A tryptophan on a loop, with a serine and a valine just before it, marks the site where this antibody Fv meets its target, an EVE domain-containing protein. Around it lie a second tryptophan and a mix of acidic, basic and polar side chains. Every structure and binding effect described here is computed, and none is measured.

The target sequence: MNYWLVKSEPSVWSWDQQVANGKKGEPWTGVRNHSAKLNMMKMKKGDRAFFYHSNEGKEIVGIVEIVREHYPDPTDATGKFVCVDIIAGKPLKKPVTLTAVKGEAALADMELLRLSRLSVQSVTPAQWKHVCKMGGL

The starting heavy and light chains: VH: QVQLVQSGAEVKKPGASVKVSCKASGYAFLAYYLHWVRQAPGQGLEWMGRISPGTGETKYAPRLQDRVTMTRDTSTSTVYMELSSLRSEDTAVYYCARLTNGRGNRDEYWGQGTTVTVSS VL: DVVMTQSPLSLPVTLGQPASISCKSSQSLLNDDGIDSLNWFQQRPGQSPRRLIYEASIRDSGVPDRFSGSGSGTDFTLKISRVEAEDVGVYYCMQGLMTRRTFGQGTRLEIK

In silico complex, binder last:
């Protein structure tokens, strides 16, 4: 099992909207960064990702599950980019802010801190466990 | 097909309240925010706020925060915008809209507009 | 609030000639993927607004290719390569970066 982090602006697609979508599976579209594309192509069904509110939120709020592996992004007329489908899993009991992550020596190498322009990131198992503990899981 | 159908025109006196409805159909009502935007005669568009149909959570423009209330009825797929303590400057066309950049579906939809006239 | 400023506010154009509308934001509209959250709307007389362009440069479905959007960060432009009579109306930019949306003042396009 691999662990990931996906970023979404609350103005575009919020955690609340992901939860309200239920078990239907939501295509994670609109990714146009090549490194993010490559990460999505590595995702397997059953993988988990942190749902991070970017811009207005700057906090990890919940966990999603990958339910469909990568396929062509239907919003991309060029055919170059891919999407996956996700469903909402557990919310964190308390949000884990970017500021809180910056204060953790154990998370110093987390891509959330190193790669600010990357909207789909990998998370190590050690980082995953640490962040989950911070979020009350 | 997606539709946002609003209630009919209203004429109100200053100090009254108005409640405009917006019935949604043809899409997953709970998954998409509905926004309210108004337009005074000859003026531009003013964002009033939005509501999450799934949770009922709202965000309002600060200028209107004390006077506006948005609610929804999930059983009828309808949102409501209520504006209290009406003034003549509240005379406008009021639109509901799905202003979406949502994952998977980026289509945007507007209601037909509801004219509210505030006059003595 | 993110302030959106359009120019010009009134744009008389001869049929068949190009038109250009500027929109400036008080802060960058770039998201983490390098995509600008800038939308252009057209409102024909007596009608609801209609989105023409999203993500600064992508035409919405059914929008003629004479409409194009460009710019990034804080400076954006809507162009109409050859104005037709049906293009009469008011054009608005809107930022979608923040939950609280804000619009430009509008540009009234008229045939002279």
């Amino acid at each position: 099992m691999n662990y990931w982090l996906v970023k979404s602006e609350p103005s575009v697609w919020s955690w609340d909207q992901q939860v309200a979508n239920g078990k239907k599976g939501e295509p994670w579209t609109g990714v146009r960064n090549h490194s993010a594309k490559l990460n999505m192509m590595k995702m397997k069904k059953g993988d988990r990702a942190f749902f991070y509110h970017s811009n207005e939120g700057k906090e990890i709020v919940g966990i999603v599950e990958i339910v469909r592996e990568h396929y062509p992004d239907p919003t991309d007329a060029t055919g170059k980019f891919v999407c996956v489908d996700i469903i909402a899993g557990k919310p964190l009991k308390k949000p884990v802010t970017l500021t809180a992550v910056k204060g953790e020596a154990a998370l110093a190498d987390m891509e959330l801190l190193r790669l600010s322009r990357l909207s789909v990131q990998s998370v190590t198992p050690a980082q995953w466990k640490h962040v989950c503990k911070m979020g009350g899981l | 097909q997606v539709q946002l159908v609003q209630s009919g025109a209203e004429v109100k006196k200053p100090g009254a309240s108005v409640k405009v409805s917006c019935k949604a159909s043809g899409y997953a009502f709970l998954a998409y925010y509905l926004h309210w935007v108004r337009q005074a005669p000859g003026q531009g568009l003013e964002w009033m706020g939005r509501i999450s149909p799934g949770t009922g959570e709202t965000k309002y423009a600060p200028r209107l925060q004390d006077r506006v209330t948005m609610t929804r009825d999930t059983s009828t797929s309808t949102v409501y915008m209520e504006l209290s303590s009406l003034r003549s400057e509240d005379t406008a066309v009021y639109y509901c809209a799905r202003l979406t950049n949502g994952r998977g579906n980026r289509d945007e939809y507007w209601g037909q507009g509801t004219t509210v006239t505030v006059s003595s | 609030d993110v302030v959106m400023t359009q120019s010009p506010l009134s744009l008389p154009v001869t049929l068949g000639q190009p038109a250009s509308i500027s929109c400036k934001s008080s802060q960058s509209l770039l998201n983490d993927d390098g995509i600008d959250s800038l939308n252009w709307f057209q409102q024909r007389p007596g009608q609801s607004p209609r989105r023409l362009i999203y993500e600064a440069s992508i035409r919405d479905s059914g929008v003629p290719d004479r409409f194009s959007g460009s710019g990034s960060g804080t400076d954006f432009t809507l162009k109409i390569s050859r104005v037709e009579a049906e293009d009469v109306g008011v054009y608005y930019c809107m930022q979608g970066l923040m939950t609280r949306r804000t619009f430009g003042q509008g540009t009234r396009l008229e045939i002279k």

Residues are numbered sequentially along each chain, not by an antibody scheme. Each step makes its swaps on the baseline, the best design so far.

The first step is heavy R103I + light I35D. Heavy Arg103 hydrogen-bonds to the backbone of target Lys7 and Thr29 and rests against Trp13 and Trp28, while light Ile35 grazes target Gly30 and Arg32. The pair is predicted to bind far more weakly. No reliable pose emerges, and the effects of the two swaps cannot be separated.

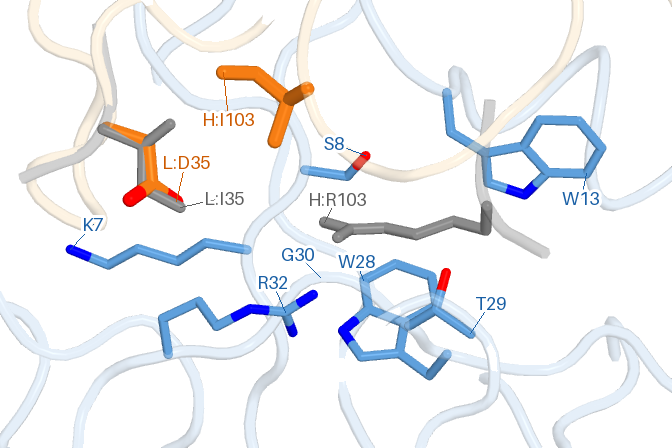
Heavy R103I + light I35D overlaid on the earlier pose, with old side chains gray, new ones orange and target residues, including Trp13, Trp28 and Arg32, blue. The close-ups each come from a single predicted structure, whose polar contacts are dashed; the text goes by what most predictions agree on, which may be fewer bonds.

Heavy R103V changes only that arginine, with its backbone bonds and tryptophan contacts. The modelled interaction gets much weaker, and the pose is uncertain. Valine is probably too short to fill the space, and its side chain cannot donate hydrogen bonds.

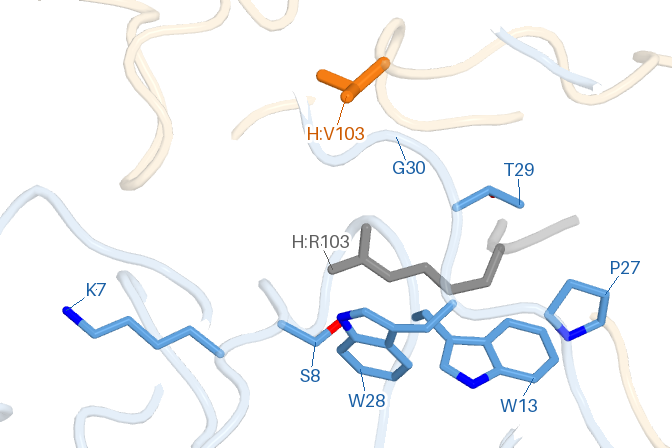
Heavy R103V overlaid on the earlier pose, near target Trp13, Trp28 and Thr29.

Heavy R103H offers the same tryptophans and backbone a polar ring. It underperforms in silico, again without a trustworthy pose. Histidine can stack and hydrogen-bond, which may explain why it costs less than valine, but it lacks arginine's reach.

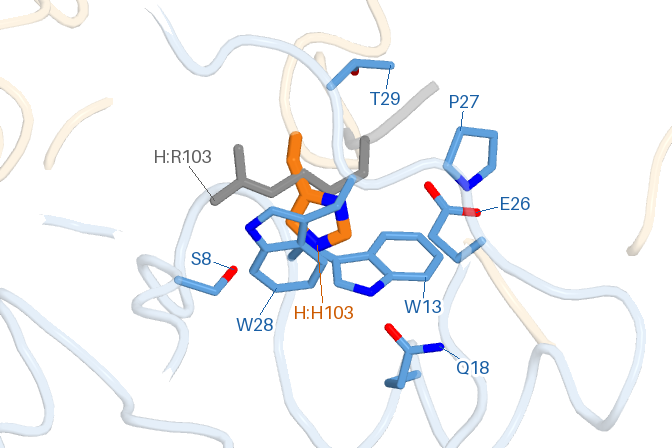
Heavy R103H beside target Trp13, Trp28 and Thr29.

Heavy Y32N replaces a tyrosine that brushes target Trp13 and Gln17. Predicted binding is about the same, so the baseline stays. Asparagine keeps a faint touch on Gln17, suggesting the ring contributes little here.

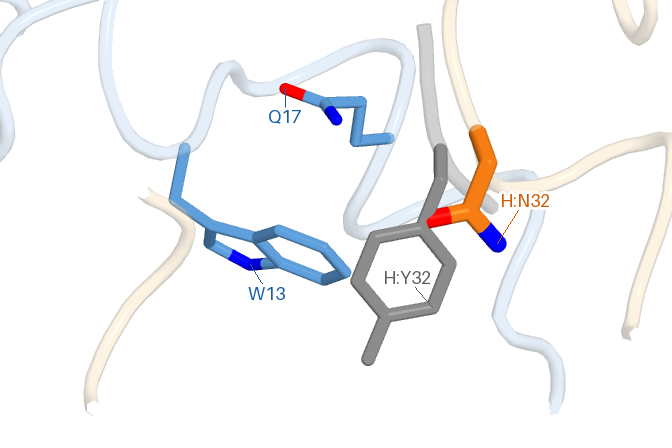
Heavy Y32N with target Trp13 and Gln17.

Heavy R106N removes a positive charge that sits close to target Arg32, itself positive. The variant is expected to be a weaker binder. Asparagine only skims target Thr75, so the long arginine may offer contacts that outweigh the repulsion.

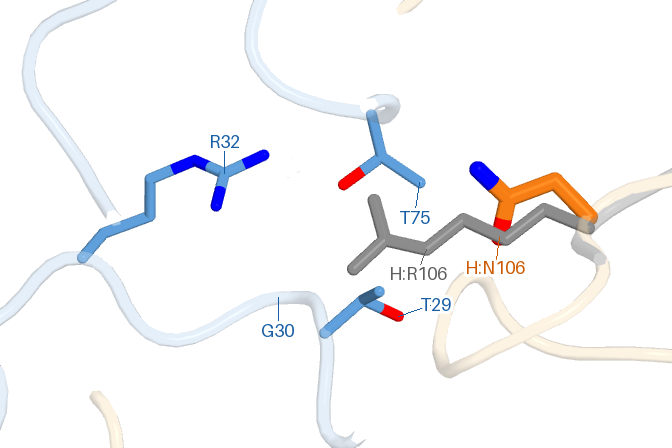
Heavy R106N near target Thr29, Arg32 and Thr75.

Heavy R103Y puts a large aromatic where arginine meets the target's tryptophans and backbone. This is predicted to diminish binding sharply. There is no dependable pose to inspect, but bulk and a ring seem to be poor substitutes for a flexible, charged hydrogen-bond donor.

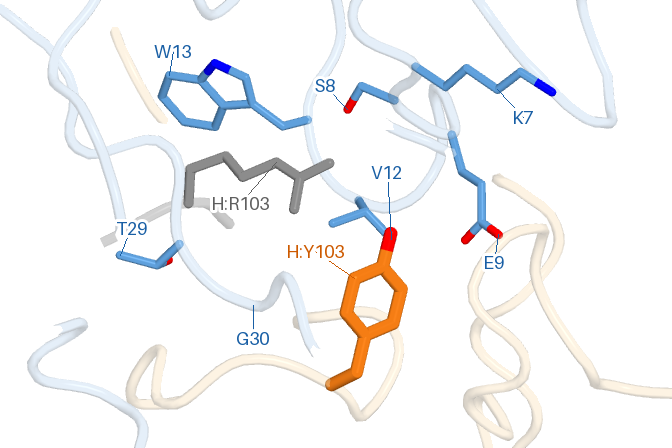
Heavy R103Y overlaid on the earlier pose, near target Lys7, Trp13 and Thr29.

Heavy R103D + light L97Q reverses that arginine's charge and changes a leucine that leans on target Asn55 and bonds through its backbone to Ser11 and Asn55. The combination underperforms badly in silico, and its placement is unclear. Losing the arginine could be enough to explain this, so the glutamine cannot be judged.

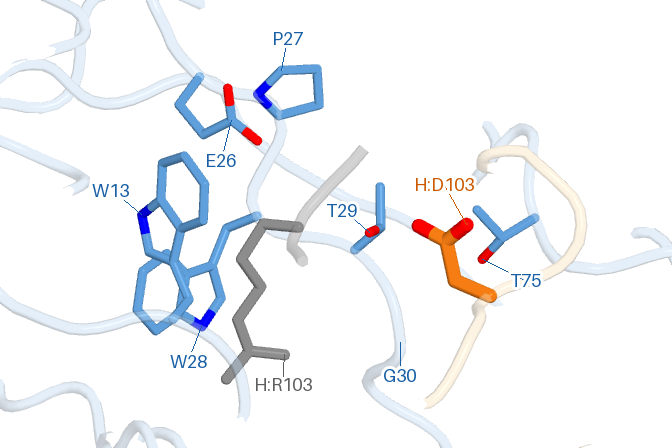
Heavy R103D overlaid on the earlier pose, near target Trp13, Glu26 and Trp28.

Still on the starting design, heavy G54S + light N31S alters a glycine with no stable target contact and an asparagine lying against target Glu9. The result is predicted to bind more tightly and becomes the baseline. Heavy Ser54 lightly touches target Asp16 and Ala20, light Ser31 just reaches Glu9, and heavy Tyr33 settles against Asp16. Light Asp33 also ends up near the like-charged Glu9. These shifts give no clear explanation, and neither swap can take the credit alone.

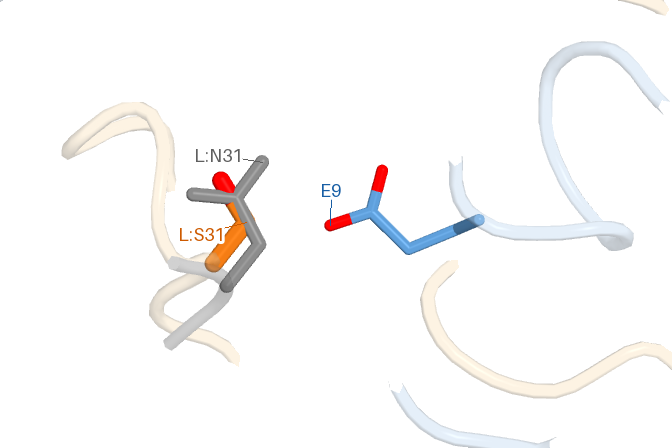
Light N31S next to target Glu9.

Light D32S replaces an aspartate that forms a salt bridge with target Lys7. The modelled interaction gets stronger, and the swap is kept. Serine sits against Lys7 and hydrogen-bonds to target Glu9 through both side chain and backbone. Light Asp33 and Leu97 gain contacts with target Gly30 and Glu9 respectively, though heavy Tyr33 and Ser52 let go of Asp16. A neutral hydroxyl probably suits a spot beside Glu9 better than another acid does.

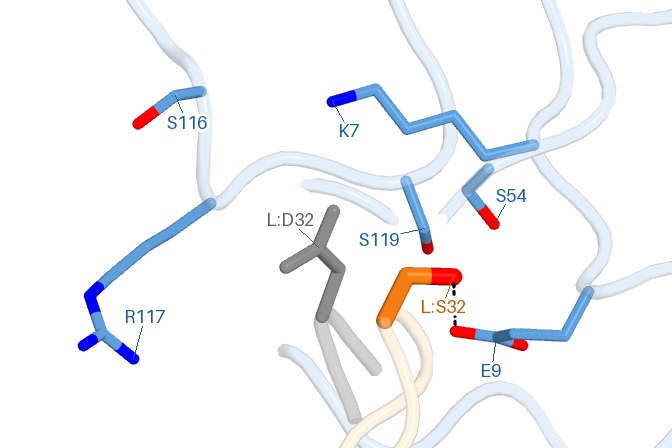
Light D32S among target Lys7, Glu9 and Ser119.

Light S32Y enlarges that serine, the partner of target Lys7 and Glu9. This design is expected to be a much weaker binder. Tyrosine keeps the backbone bond and reaches target Ser54 and Arg117, but gives up the Lys7 contact and the side-chain bond to Glu9. Packing elsewhere on target Glu9, Val12 and Gly30 also goes, so the ring may be disturbing its neighbors.

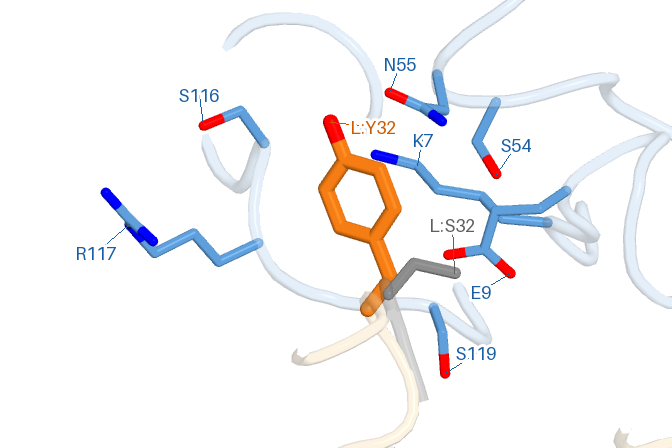
Light S32Y with target Lys7, Glu9, Ser54 and Arg117.

Heavy A31V builds on an alanine whose backbone hydrogen-bonds to target Gln17. It outperforms the baseline in silico and is carried forward. Valine retains the bond and nestles against target Trp13 and Ala20, likely covering nonpolar surface that alanine leaves open.

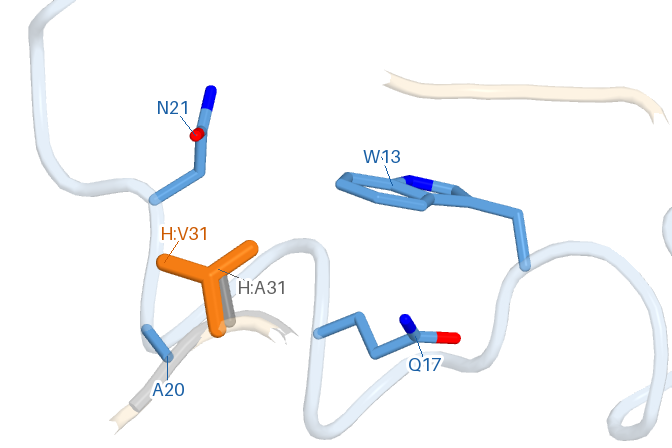
Heavy A31V beside target Trp13, Gln17 and Ala20.

Light M98G strips away a side chain that lies along target Glu56. The variant is predicted to bind far more weakly. Glycine makes a backbone bond to target Ser11 and the heavy chain regains contacts with Asp16, but light Ser32 loses its hold on Lys7 and Glu9. Lost packing and a floppier loop are plausible causes.

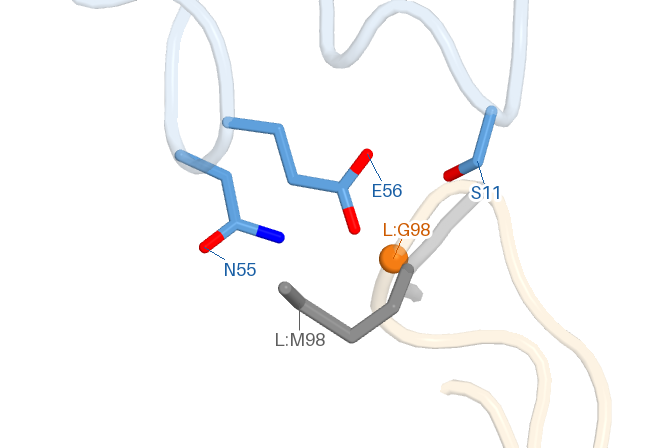
Light M98G near target Ser11, Asn55 and Glu56.

Light S37L changes a serine that only just reaches target Val12. The swap is predicted to boost binding and joins the baseline. Leucine presses against Val12, and heavy Asn101 gains a bond to the backbone of target Ser11. The hydrophobic fit apparently outweighs closer like charges at target Glu9 and Arg32 and the loss of light Leu97's contact with Glu9.

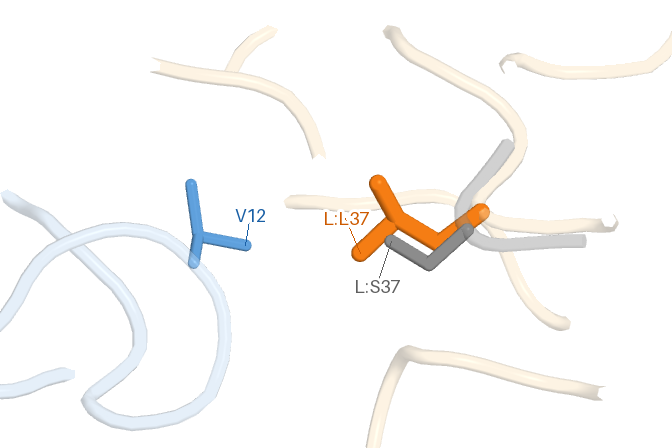
Light S37L with target Val12.

Heavy Y33S shrinks a tyrosine that hydrogen-bonds to target Ser14 and rests on Gln17. The modelled interaction hardly changes, and the baseline keeps its tyrosine. Serine makes no lasting target contact, so the ring's interactions may be worth less than they look. Heavy Arg106 also moves off target Arg32, which could offset a loss.

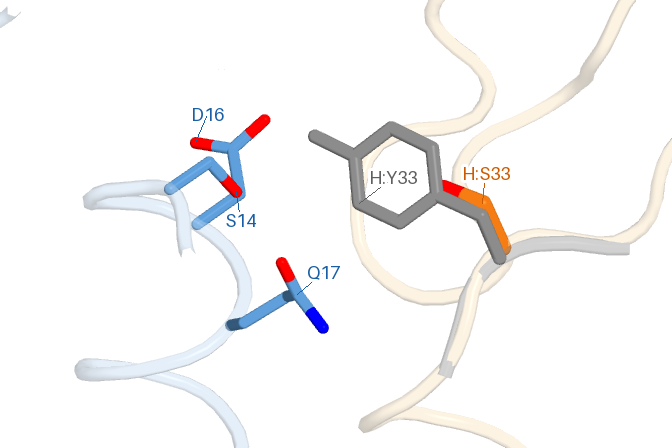
Heavy Y33S near target Ser14, Asp16 and Gln17.

Light M98Y trades the methionine on target Glu56 for an aromatic. It performs about equally in silico and is not adopted. Tyrosine still covers Glu56 and adds packing and a hydrogen bond with target Asn55, while heavy Asn101 slips off Val12. Set beside glycine, this suggests that having a substantial side chain matters more than its exact identity.

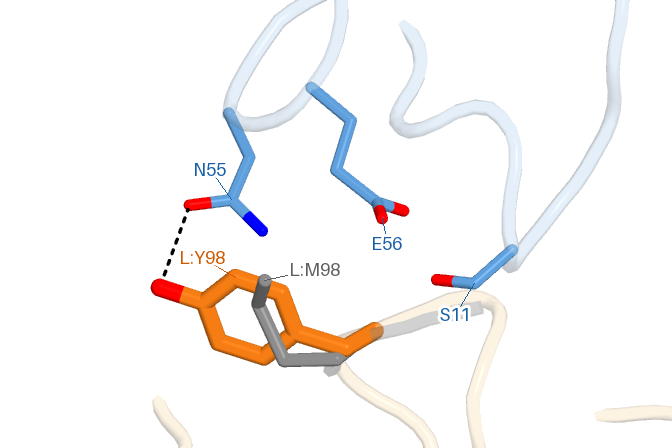
Light M98Y near target Ser11, Asn55 and Glu56.

Heavy R106Q + light D33Y neutralizes two residues near like charges. In this baseline, heavy Arg106 bonds to target Thr29 and touches Thr75, close to Arg32. Light Asp33, near target Glu9, lies against Gly30 and Val31 and bonds to Ser119 and the Arg32 backbone. Together the swaps are predicted to diminish binding. Glutamine finds no steady partner, and tyrosine meets target Val12 and Gly30 without the aspartate's bonds. Heavy Asn101 loses target Ser11 and Val12, though light Ser32 gains a bond to target Ser54. The lost hydrogen bonds probably cost more than the relief of repulsion returns, with each swap's share unknown.

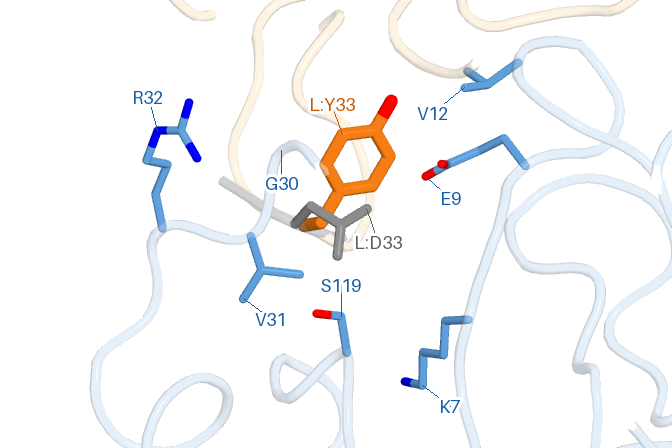
Light D33Y among target Glu9, Val12, Gly30 and Ser119.

Light S32Y returns on a baseline that now includes heavy Val31 and light Leu37, with the serine still engaging target Lys7 and Glu9. This time predicted binding is roughly unchanged, and serine stays. Tyrosine again reaches target Ser54 and Arg117 and keeps the backbone bond to Glu9, but now also holds Lys7. That may help explain why the same swap is tolerated in these surroundings.

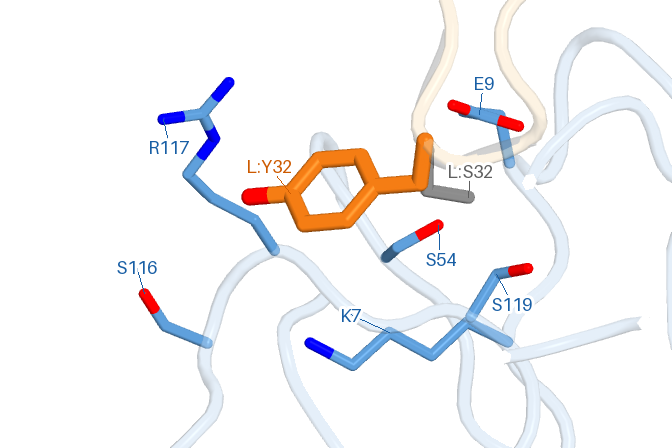
Light S32Y beside target Lys7, Glu9, Ser54 and Arg117.

The best design of the series carries heavy A31V + G54S and light N31S + D32S + S37L. It has a confidently modelled interface and is predicted to bind far more tightly than the start.

Its sequences: VH: QVQLVQSGAEVKKPGASVKVSCKASGYAFLVYYLHWVRQAPGQGLEWMGRISPSTGETKYAPRLQDRVTMTRDTSTSTVYMELSSLRSEDTAVYYCARLTNGRGNRDEYWGQGTTVTVSS VL: DVVMTQSPLSLPVTLGQPASISCKSSQSLLSSDGIDLLNWFQQRPGQSPRRLIYEASIRDSGVPDRFSGSGSGTDFTLKISRVEAEDVGVYYCMQGLMTRRTFGQGTRLEIK

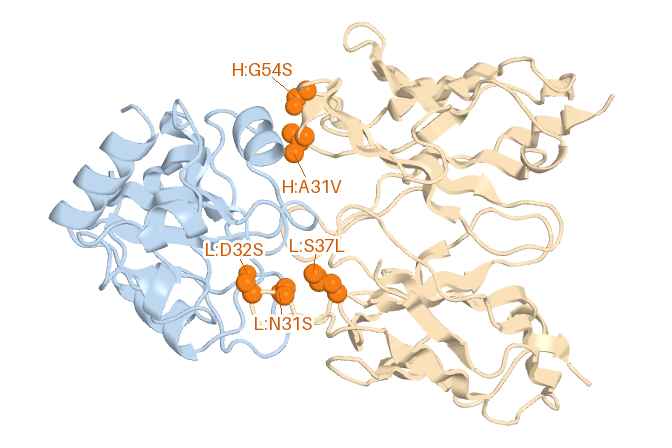
The whole final complex, with the target pale blue, the binder pale orange and side chains that differ from the start as orange spheres.

Against this target, the predictions favor arginine at heavy 103 above all, lying against target Trp13 and Trp28 and bonding to the Thr29 backbone. They reward hydrophobic side chains at heavy 31, facing target Trp13 and Ala20, and at light 37, facing Val12. Light 32 does well with a small, neutral hydrogen-bonding partner for target Glu9, while tyrosine there depends on context. Light 98 needs enough bulk to cover target Glu56, in a loop whose backbone bonds to Ser11, Asn55 and Glu56. The serines at heavy 54 and light 31 are supported only as a pair, and heavy 32 and 33 each tolerate a smaller polar residue.

The predictions argue against replacing heavy Arg103 or putting glycine at light 98. They also discourage removing a charged residue such as heavy Arg106 merely because a like charge is nearby, since its other contacts may be worth more than the repulsion costs.